Side-chain replacements in a minibinder against a Pseudomonas restriction endonuclease

The target is a restriction endonuclease from Pseudomonas, possibly a single domain of it: MLSTFAKGDLFEEQVFQFLSREIGEGRFFCRPEHCRIFRKRRYYSRDREDDIVFDIAIEIFLPGQPKPSMIVLVECKNYAGTVPVGDIEEFGAKIRQVAGFNAKGIFVSASAFQSGTINIATNQGFGVIRYFPDEGFQWELARALLTCHRHC

The starting design is a minibinder of 63 residues: MKLFSKEELHELFLKFLEEYEKIGGDGKKAKKYAKKMAKIVAKYTENKKFSKFSFIFFYQILQ

The predicted pose of the binder on its target:
């Protein structure tokens, strides 16, 4: 039976491989040559005067620029139970501490989110997504899209 | 409504990214521009130019 560490590491790898495939096969909104994807990516924190680590990062570049114009920071959780509000608040704080980039966040979970979590993510401007390796992504912020049909 | 090729959609995204960087990536102007791009991406997700992942990911990072 897989340990808690092995289950979490496997889930993170599954998310990474899925995102990498979508980018590499041209199904992402940015060309593959204009973005880089990483696991365990470090960014400097002003408040810590040290690095913060994110599970997955996608760095998006304008052509010919050495610094990304936008970074997408991803945290992955594979809890047996619902994701608590505290984890979402901690993620928001981590994003806000990253220095020198236009940073956007997505929190990815195999399990459901507590009811307050979606409101916090909406108000802090980052996404929350359920990911099922066999079924793909199921997004949790769809209610803000009044004209978008739910198809996840 | 104009139908864009996948290449044209990538170019629209690059133009969006240039403008988004200029205005600092926050505020009312940035959100309005981002919503416009999200609607374009959503339409082409329906026509299978992008995966549902690309739409969901794009829409969520721009809110």
């Amino acid at each position: 039976m897989l340990s808690t560490f092995a289950k979490g590491d496997l889930f993170e790898e599954q998310v990474f491989q899925f995102l990498s495939r979508e980018i590499g096969e041209g199904r992402f909104f940015c060309r593959p040559e204009h973005c880089r994807i990483f696991r365990k990516r470090r960014y400097y924190s002003r408040d810590r005067e040290d690095d913060i680590v994110f599970d997955i990062a996608i760095e998006i570049f304008l052509p010919g620029q050495p610094k990304p114009s936008m970074i997408v920071l991803v945290e992955c959780k594979n809890y047996a139970g619902t994701v608590p509000v505290g984890d979402i608040e901690e993620f928001g704080a981590k994003i806000r501490q990253v220095a020198g980039f236009n940073a956007k966040g997505i929190f990815v979970s195999a399990s459901a989110f507590q009811s307050g979590t979606i409101n916090i993510a909406t108000n802090q401007g980052f996404g929350v997504i359920r990911y099922f390796p066999d079924e793909g992504f199921q997004w949790e912020l769809a209610r803000a899209l009044l004209t978008c049909h739910r198809h996840c | 409504m104009k139908l864009f090729s996948k290449e044209e959609l990538h170019e629209l995204f690059l133009k969006f990214l240039e403008e988004y960087e200029k205005i600092g990536g926050d505020g009312k102007k940035a959100k309005k521009y981002a919503k416009k791009m999200a609607k374009i991406v959503a339409k082409y997700t329906e026509n299978k130019k992008f995966s549902k992942f690309s739409f969901i990911f794009f829409y969520q990072i721009l809110q």

The site is a largely nonpolar stretch of strands and neighboring loops. The binder's first helix lays His10, Phe13 and Leu17 across target Phe29, Cys30, Ile60, Leu62 and Met70. Its third helix sets Phe53, Ile56, Phe57 and Phe58 against target Phe28, Phe29, Val72, Ile129 and Trp139. All structures and binding effects described here are computed, and none has been measured. Each variant is built on the current lead, initially the starting design, and compared with it.

The first variant combines F13Y, F16M, K52L and F58L, and it comes out behind in the prediction. In the lead, binder Phe13 sits against target Phe29, Cys30 and Ile60, where an added hydroxyl may be hard to bury. The variant has no reliable modelled position on the target, however, and any of the replacements could contribute.

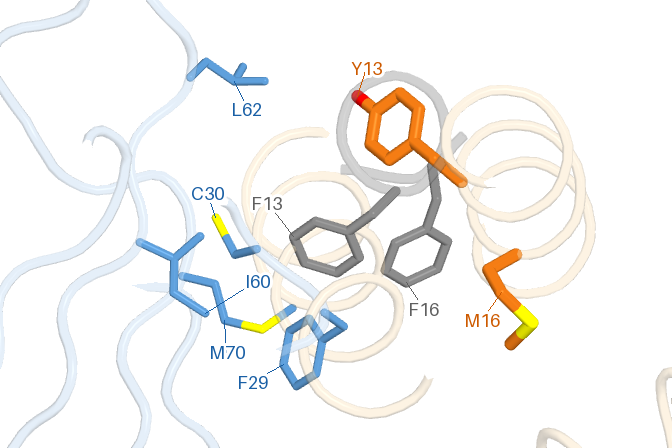
F13Y and F16M, overlaid on the earlier pose near target Phe29, Ile60 and Met70, with old side chains gray, new ones orange and target residues blue. In every panel, a dashed line is a polar contact in that particular model; the text goes by what most predictions agree on, which may be fewer bonds.

With E11L, F53H, F57K and F58L, predicted affinity is far lower. Binder Phe53 normally meets target Leu19, Phe28 and Phe137, while binder Phe57 covers target Phe29 and Val72. No dependable pose emerges, plausibly because histidine and lysine bring polarity and charge to a greasy surface.

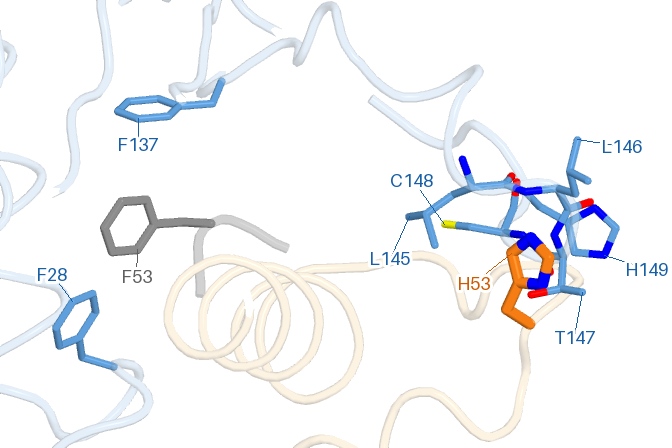
F53H, overlaid on the earlier pose beside target Phe28, Phe137 and Leu145.

The pair S51D and F58R scores far below the lead, and its placement is uncertain. Binder Ser51 lies against target Glu22, which could repel an aspartate. Binder Phe58 rests on target Phe29, and arginine would exchange that nonpolar ring for a charged group that is costly to take out of water.

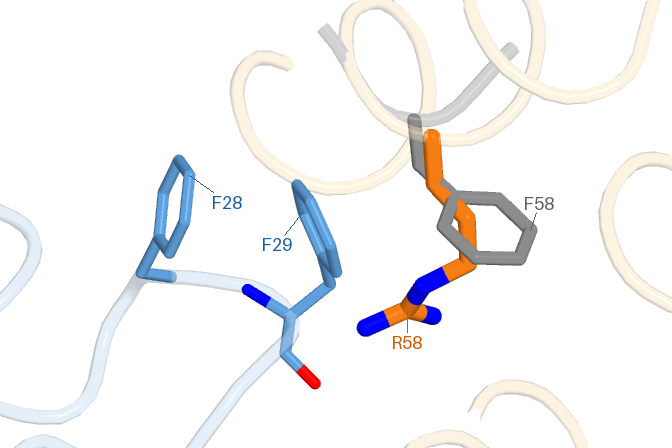
F58R beside target Phe28 and Phe29.

Pairing L14Q with F58R is also strongly disfavored by the calculation, with no trustworthy pose. Arginine is common to this variant and the previous one, which casts suspicion on it. It is never tested alone, though, and glutamine may weaken the nonpolar contact of binder Leu14 with target Pro63.

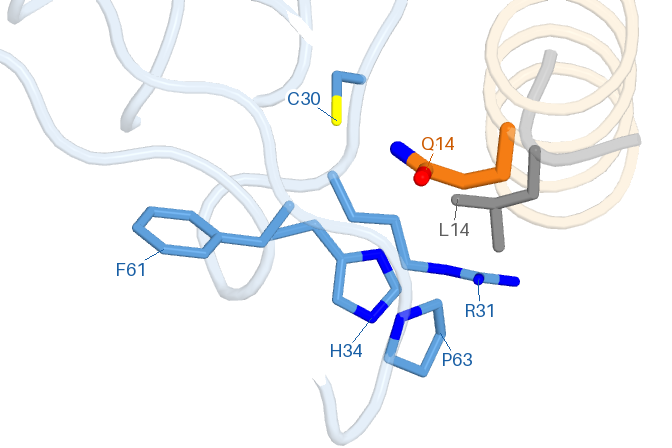
L14Q, overlaid on the earlier pose near target Phe61 and Pro63.

A variant carrying I56F, F57I, Y59L and Q60T comes out ahead in the prediction and becomes the current lead. Binder Ile57 keeps target Phe29 and Val72 and adds Phe28. Binder Thr60 settles against target Lys104 and Phe126, whereas glutamine only grazed Gly125 and Gly127. The binder's Phe56 and Leu59 keep their predecessors' partners. Compact, branched side chains may seat the third helix better, outweighing the loss of the hydrogen bond from binder Tyr20 to target Lys104.

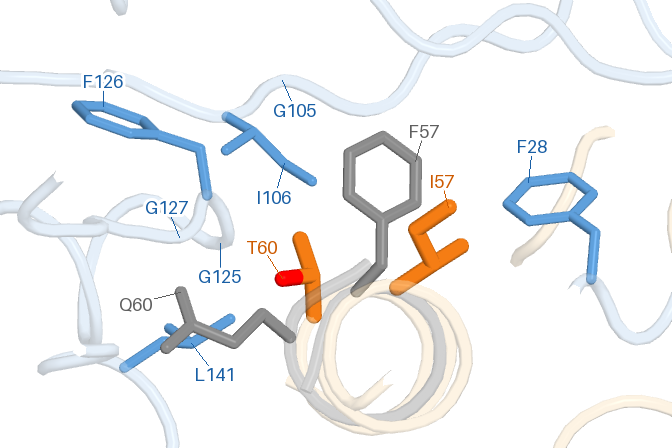
Q60T and F57I with target Phe28, Ile106, Phe126 and Gly127.

Predicted affinity is higher again with E18K, F56I, F58L and T60I, and all are carried forward. Binder Ile60 retains threonine's partners and also reaches target Ile106 and Gly127, suggesting that this spot suits a nonpolar side chain. The other replaced positions keep their contacts, with binder Leu58 still on target Phe29, so a ring is not essential there. Elsewhere, binder Asp26 gains a salt bridge to target Lys104, and binder His10 meets target His34. The gain cannot be assigned to any single replacement.

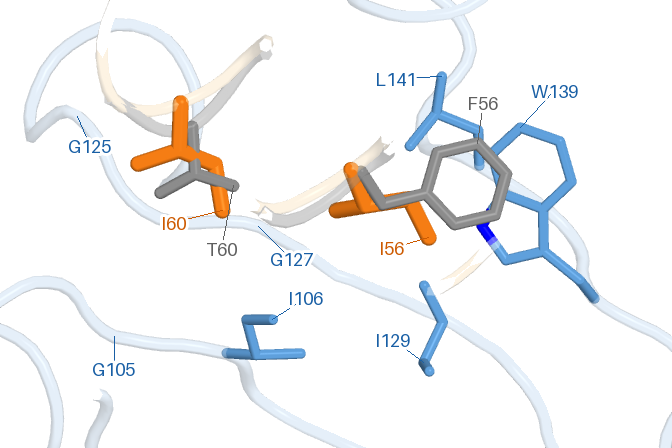
T60I and F56I with target Ile106, Gly127, Ile129 and Trp139.

Together, H10W, I57D, L59R and I61V score far below the new lead. The likeliest cause is the aspartate, since binder Ile57 lies among target Phe28, Phe29 and Val72, whose side chains cannot compensate a buried charge. Tryptophan might also crowd target Arg31 and His34, but there is no credible pose in which to check either idea.

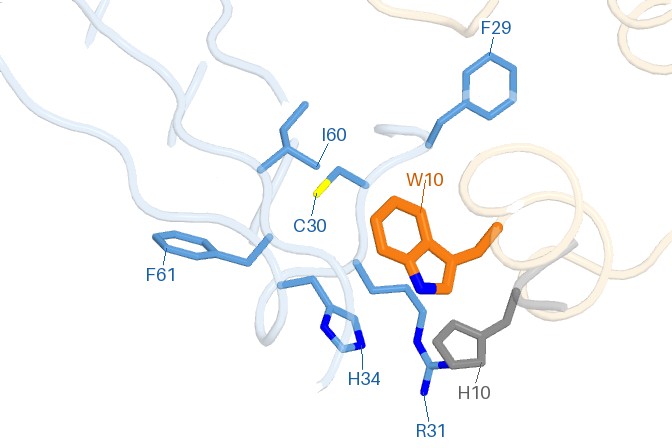
H10W near target Phe29, Arg31 and His34.

The calculation strongly disfavors F13L, L17W, G24A and D26E and cannot place the variant with confidence. Binder Leu17 fits against target Ile60, Phe61, Leu62 and Ser69, where tryptophan may be too large. Shrinking binder Phe13 could loosen the adjacent packing, and lengthening binder Asp26 could misalign its salt bridge.

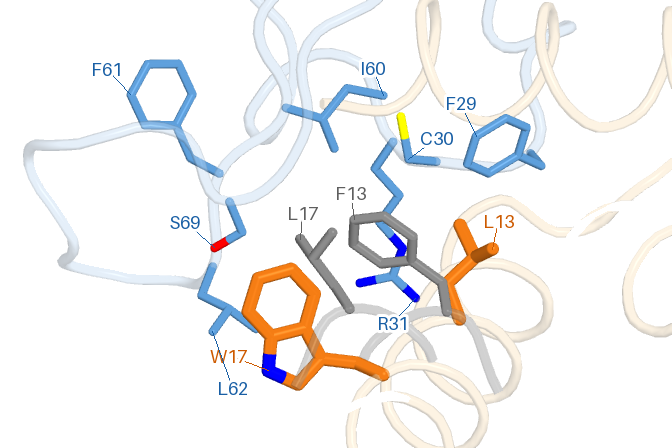
L17W and F13L, overlaid on the earlier pose near target Phe29, Ile60, Leu62 and Ser69.

The combination of S54I, L58E, L59S and Q63E falls far behind in the prediction, and the binder shifts on the target. Binder Ser54 hydrogen-bonds to the backbone of target Phe29. Isoleucine has no hydroxyl and loses that bond, touching target Glu22 and Phe28. Binder Glu58 now bonds to the Phe29 backbone, but it brings a charge against target Phe28 and Phe29, probably a poor trade.

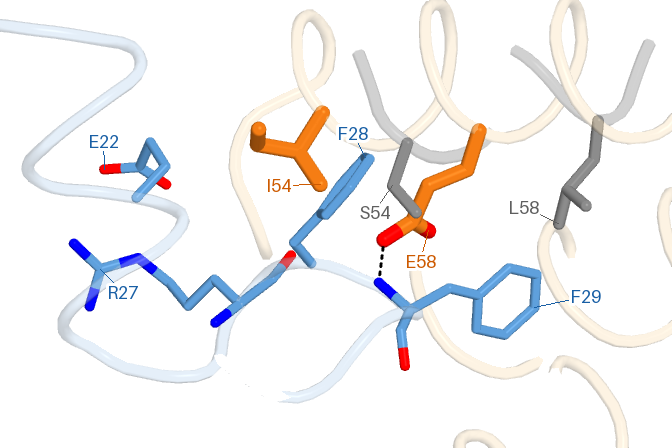
S54I and L58E with target Glu22, Arg27, Phe28 and Phe29.

For F13Y, F16K, L17S and I56E, predicted affinity is far lower, and no convincing complex forms. Every replacement makes a nonpolar contact more polar. Binder Phe16 on target Met70 and binder Ile56 on target Ile129 and Trp139 both become charged, while binder Leu17 loses most of its bulk. The loss of nonpolar burial on both helices is a reasonable explanation.

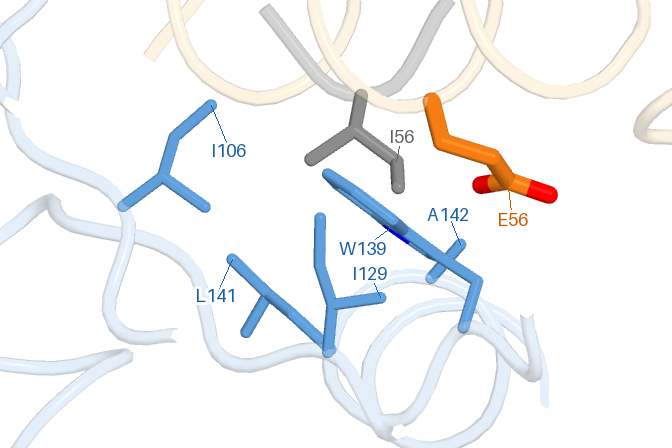
I56E near target Ile106, Ile129 and Trp139.

Introducing L9M, E21H, G24Q and S54W gives a variant that scores far below the lead. Binder Trp54 spreads over target Glu22, Arg27, Phe28 and Phe29 and hydrogen-bonds to Glu22, but serine's bond to the Phe29 backbone is gone. The pose moves, binder His21 fails to keep glutamate's bond to target Ser69, and the first helix loses touch with target His34. The large ring may make its contacts at the expense of the wider fit.

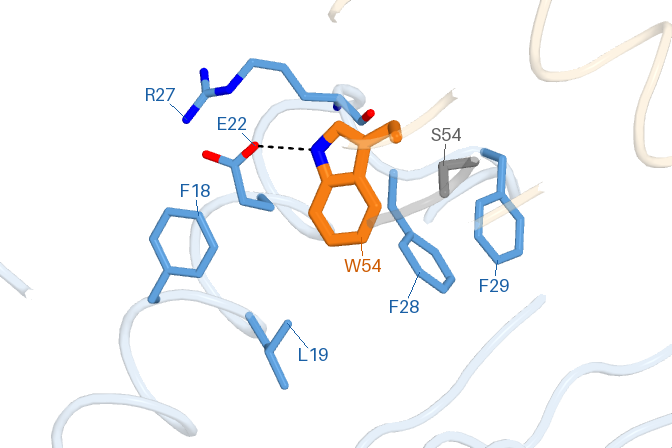
S54W among target Glu22, Arg27, Phe28 and Phe29.

The set L9D, L14F, G25A and I60L is heavily disfavored by the calculation, leaving the pose unresolved. Binder Leu9 leans on target Phe29, so aspartate would put a charge beside that ring. Leucine at binder position 60 stays nonpolar but branches differently, and its effect near target Ile106 and Phe126 cannot be separated from the rest.

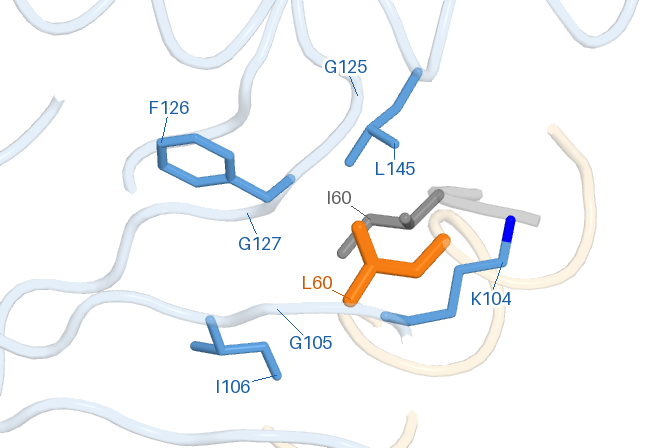
I60L with target Lys104, Ile106, Phe126 and Gly127.

With I56L and I60V, the design scores above the current lead and takes its place. Binder Leu56 keeps target Ile129, leaves Trp139 and picks up Ile106 and Leu145. The smaller binder Val60 holds target Lys104 and Phe126 while giving up Ile106 and Gly127. The two positions are about a helical turn apart, and the handover of Ile106 suggests that they share the space better this way. Binder Ser51 also gains contact with target Phe28.

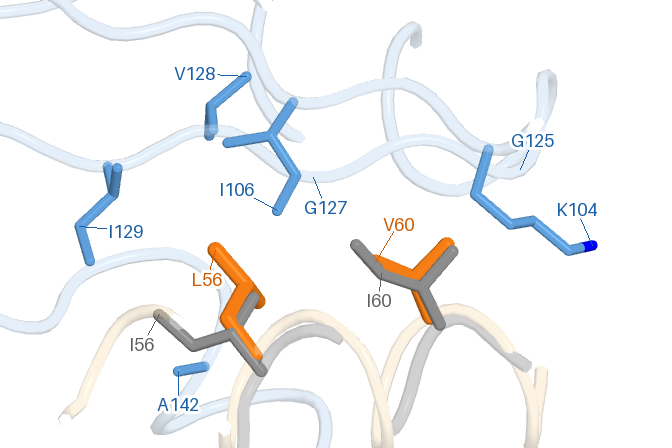
I60V and I56L with target Lys104, Ile106 and Ile129.

Predicted affinity drops sharply with H10K, E11D, L59Y and V60I, and the binder's position becomes uncertain. Binder Tyr59 and Ile60 each appear in earlier leads, although never with Leu56. That points tentatively to the first helix, where binder His10 lies against target Arg31 and His34 and a lysine could be repelled by the arginine.

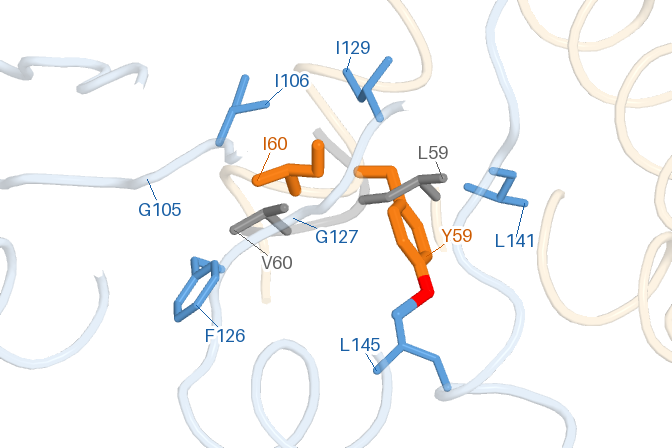
V60I and L59Y with target Ile106, Phe126 and Leu145.

A variant with K18Y, G25L, S51K and L59F comes out far behind in the prediction and lacks a reliable pose. Binder Ser51 tucks against target Glu22, Arg27 and Phe28, with a backbone hydrogen bond to Arg27, and lysine may not fit so close. Replacing binder Gly25 could also strain its loop, since glycine allows backbone angles that leucine resists.

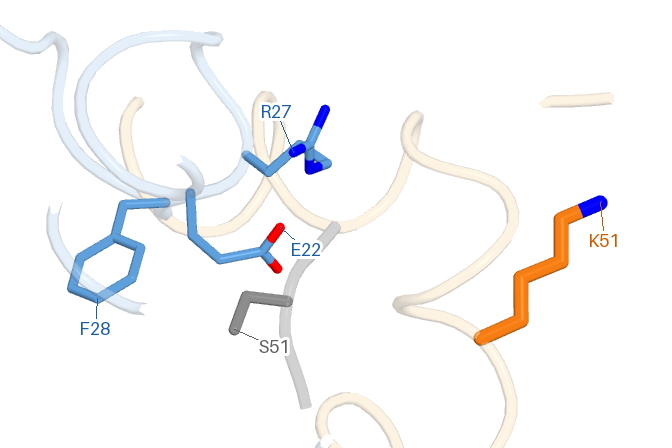
S51K, overlaid on the earlier pose beside target Glu22, Arg27 and Phe28.

The replacements E21T, D26Q, L58Y and L62Q score far below the lead. Binder Thr21 only grazes target Ser69, losing the hydrogen bonds that Glu21 makes there and to target Asn102. Neutral binder Gln26 cannot keep the salt bridge to target Lys104. Binder Tyr58 still meets target Phe29, so the lost polar links are a plausible cause, although the first helix also loses some packing on target Phe29 and His34.

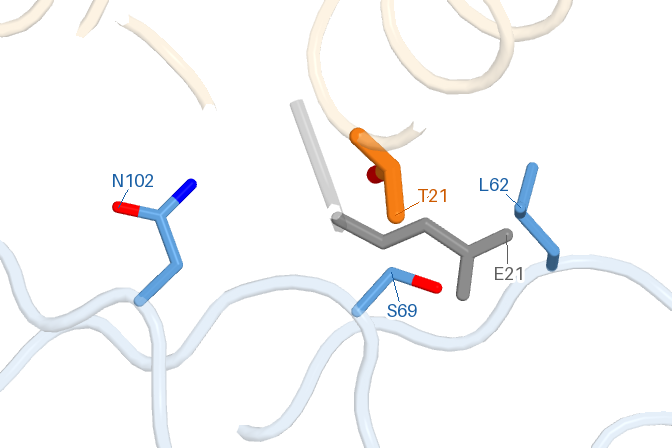
E21T near target Leu62, Ser69 and Asn102.

With K6D, K48E, S51Y and L62N, predicted affinity is far lower. Binder Asp6 loses the hydrogen bond that lysine donates to the backbone of target Gly26. In a shifted pose, binder Tyr51 lies on target Trp139, having left Glu22, Arg27 and Phe28. A new backbone bond between binder Asn62 and target Gly125 apparently does not make up for the weakened hold on that loop.

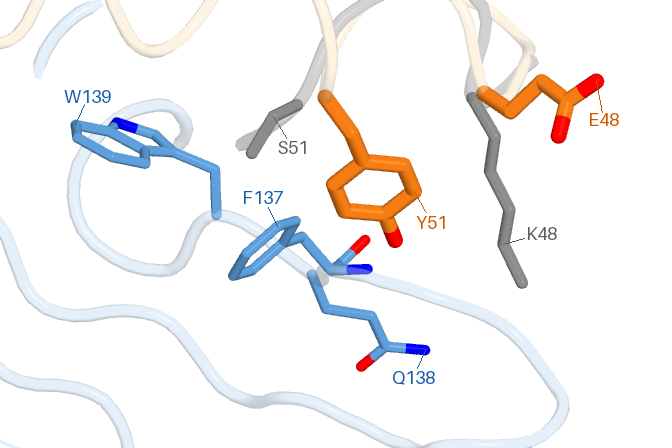
S51Y and K48E near target Phe137, Gln138 and Trp139, with the earlier binder overlaid on the new pose.

The best design overall is the lead produced by I56L and I60V: MKLFSKEELHELFLKFLKEYEKIGGDGKKAKKYAKKMAKIVAKYTENKKFSKFSFLILLVILQ

It differs from the start by E18K, I56L, F57I, F58L, Y59L and Q60V. Its predicted affinity is far higher, and its interface is modelled with confidence.

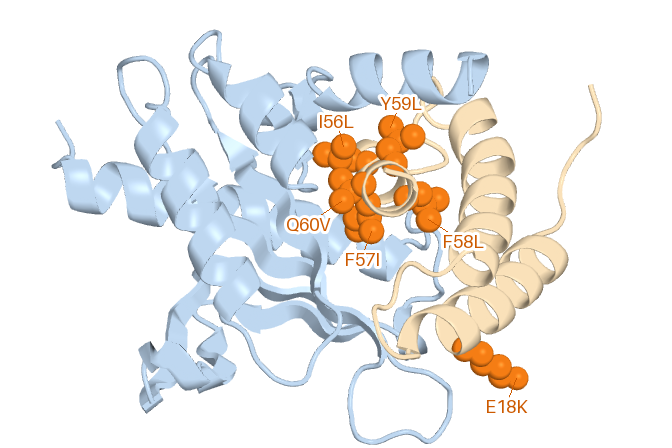
The whole final complex, with the target pale blue, the binder pale orange and side chains that differ from the start as orange spheres.

The predictions favor a third helix with medium-sized aliphatic side chains: binder Leu56 on target Ile106 and Ile129, binder Ile57 and Leu58 around target Phe29, binder Leu59 on target Leu145, and binder Val60 against target Lys104 and Phe126. Every lead also keeps the binder's Leu9, His10, Phe13, Phe16, Leu17 and Phe53. Around this mostly nonpolar center, the favored design has small serines at binder positions 51 and 54, close to the backbone of the target loop that carries Phe29. It also has polar links from binder Lys6, Glu21 and Asp26 to target Gly26, Ser69 and Lys104, respectively.

The calculation disfavors variants that put charge at binder positions 9, 16, 56, 57 or 58, enlarge either serine, or remove those polar links. Because every variant changes several residues at once, these preferences are inferred from combinations and are firmest where they recur, as at binder positions 51, 54, 57 and 58.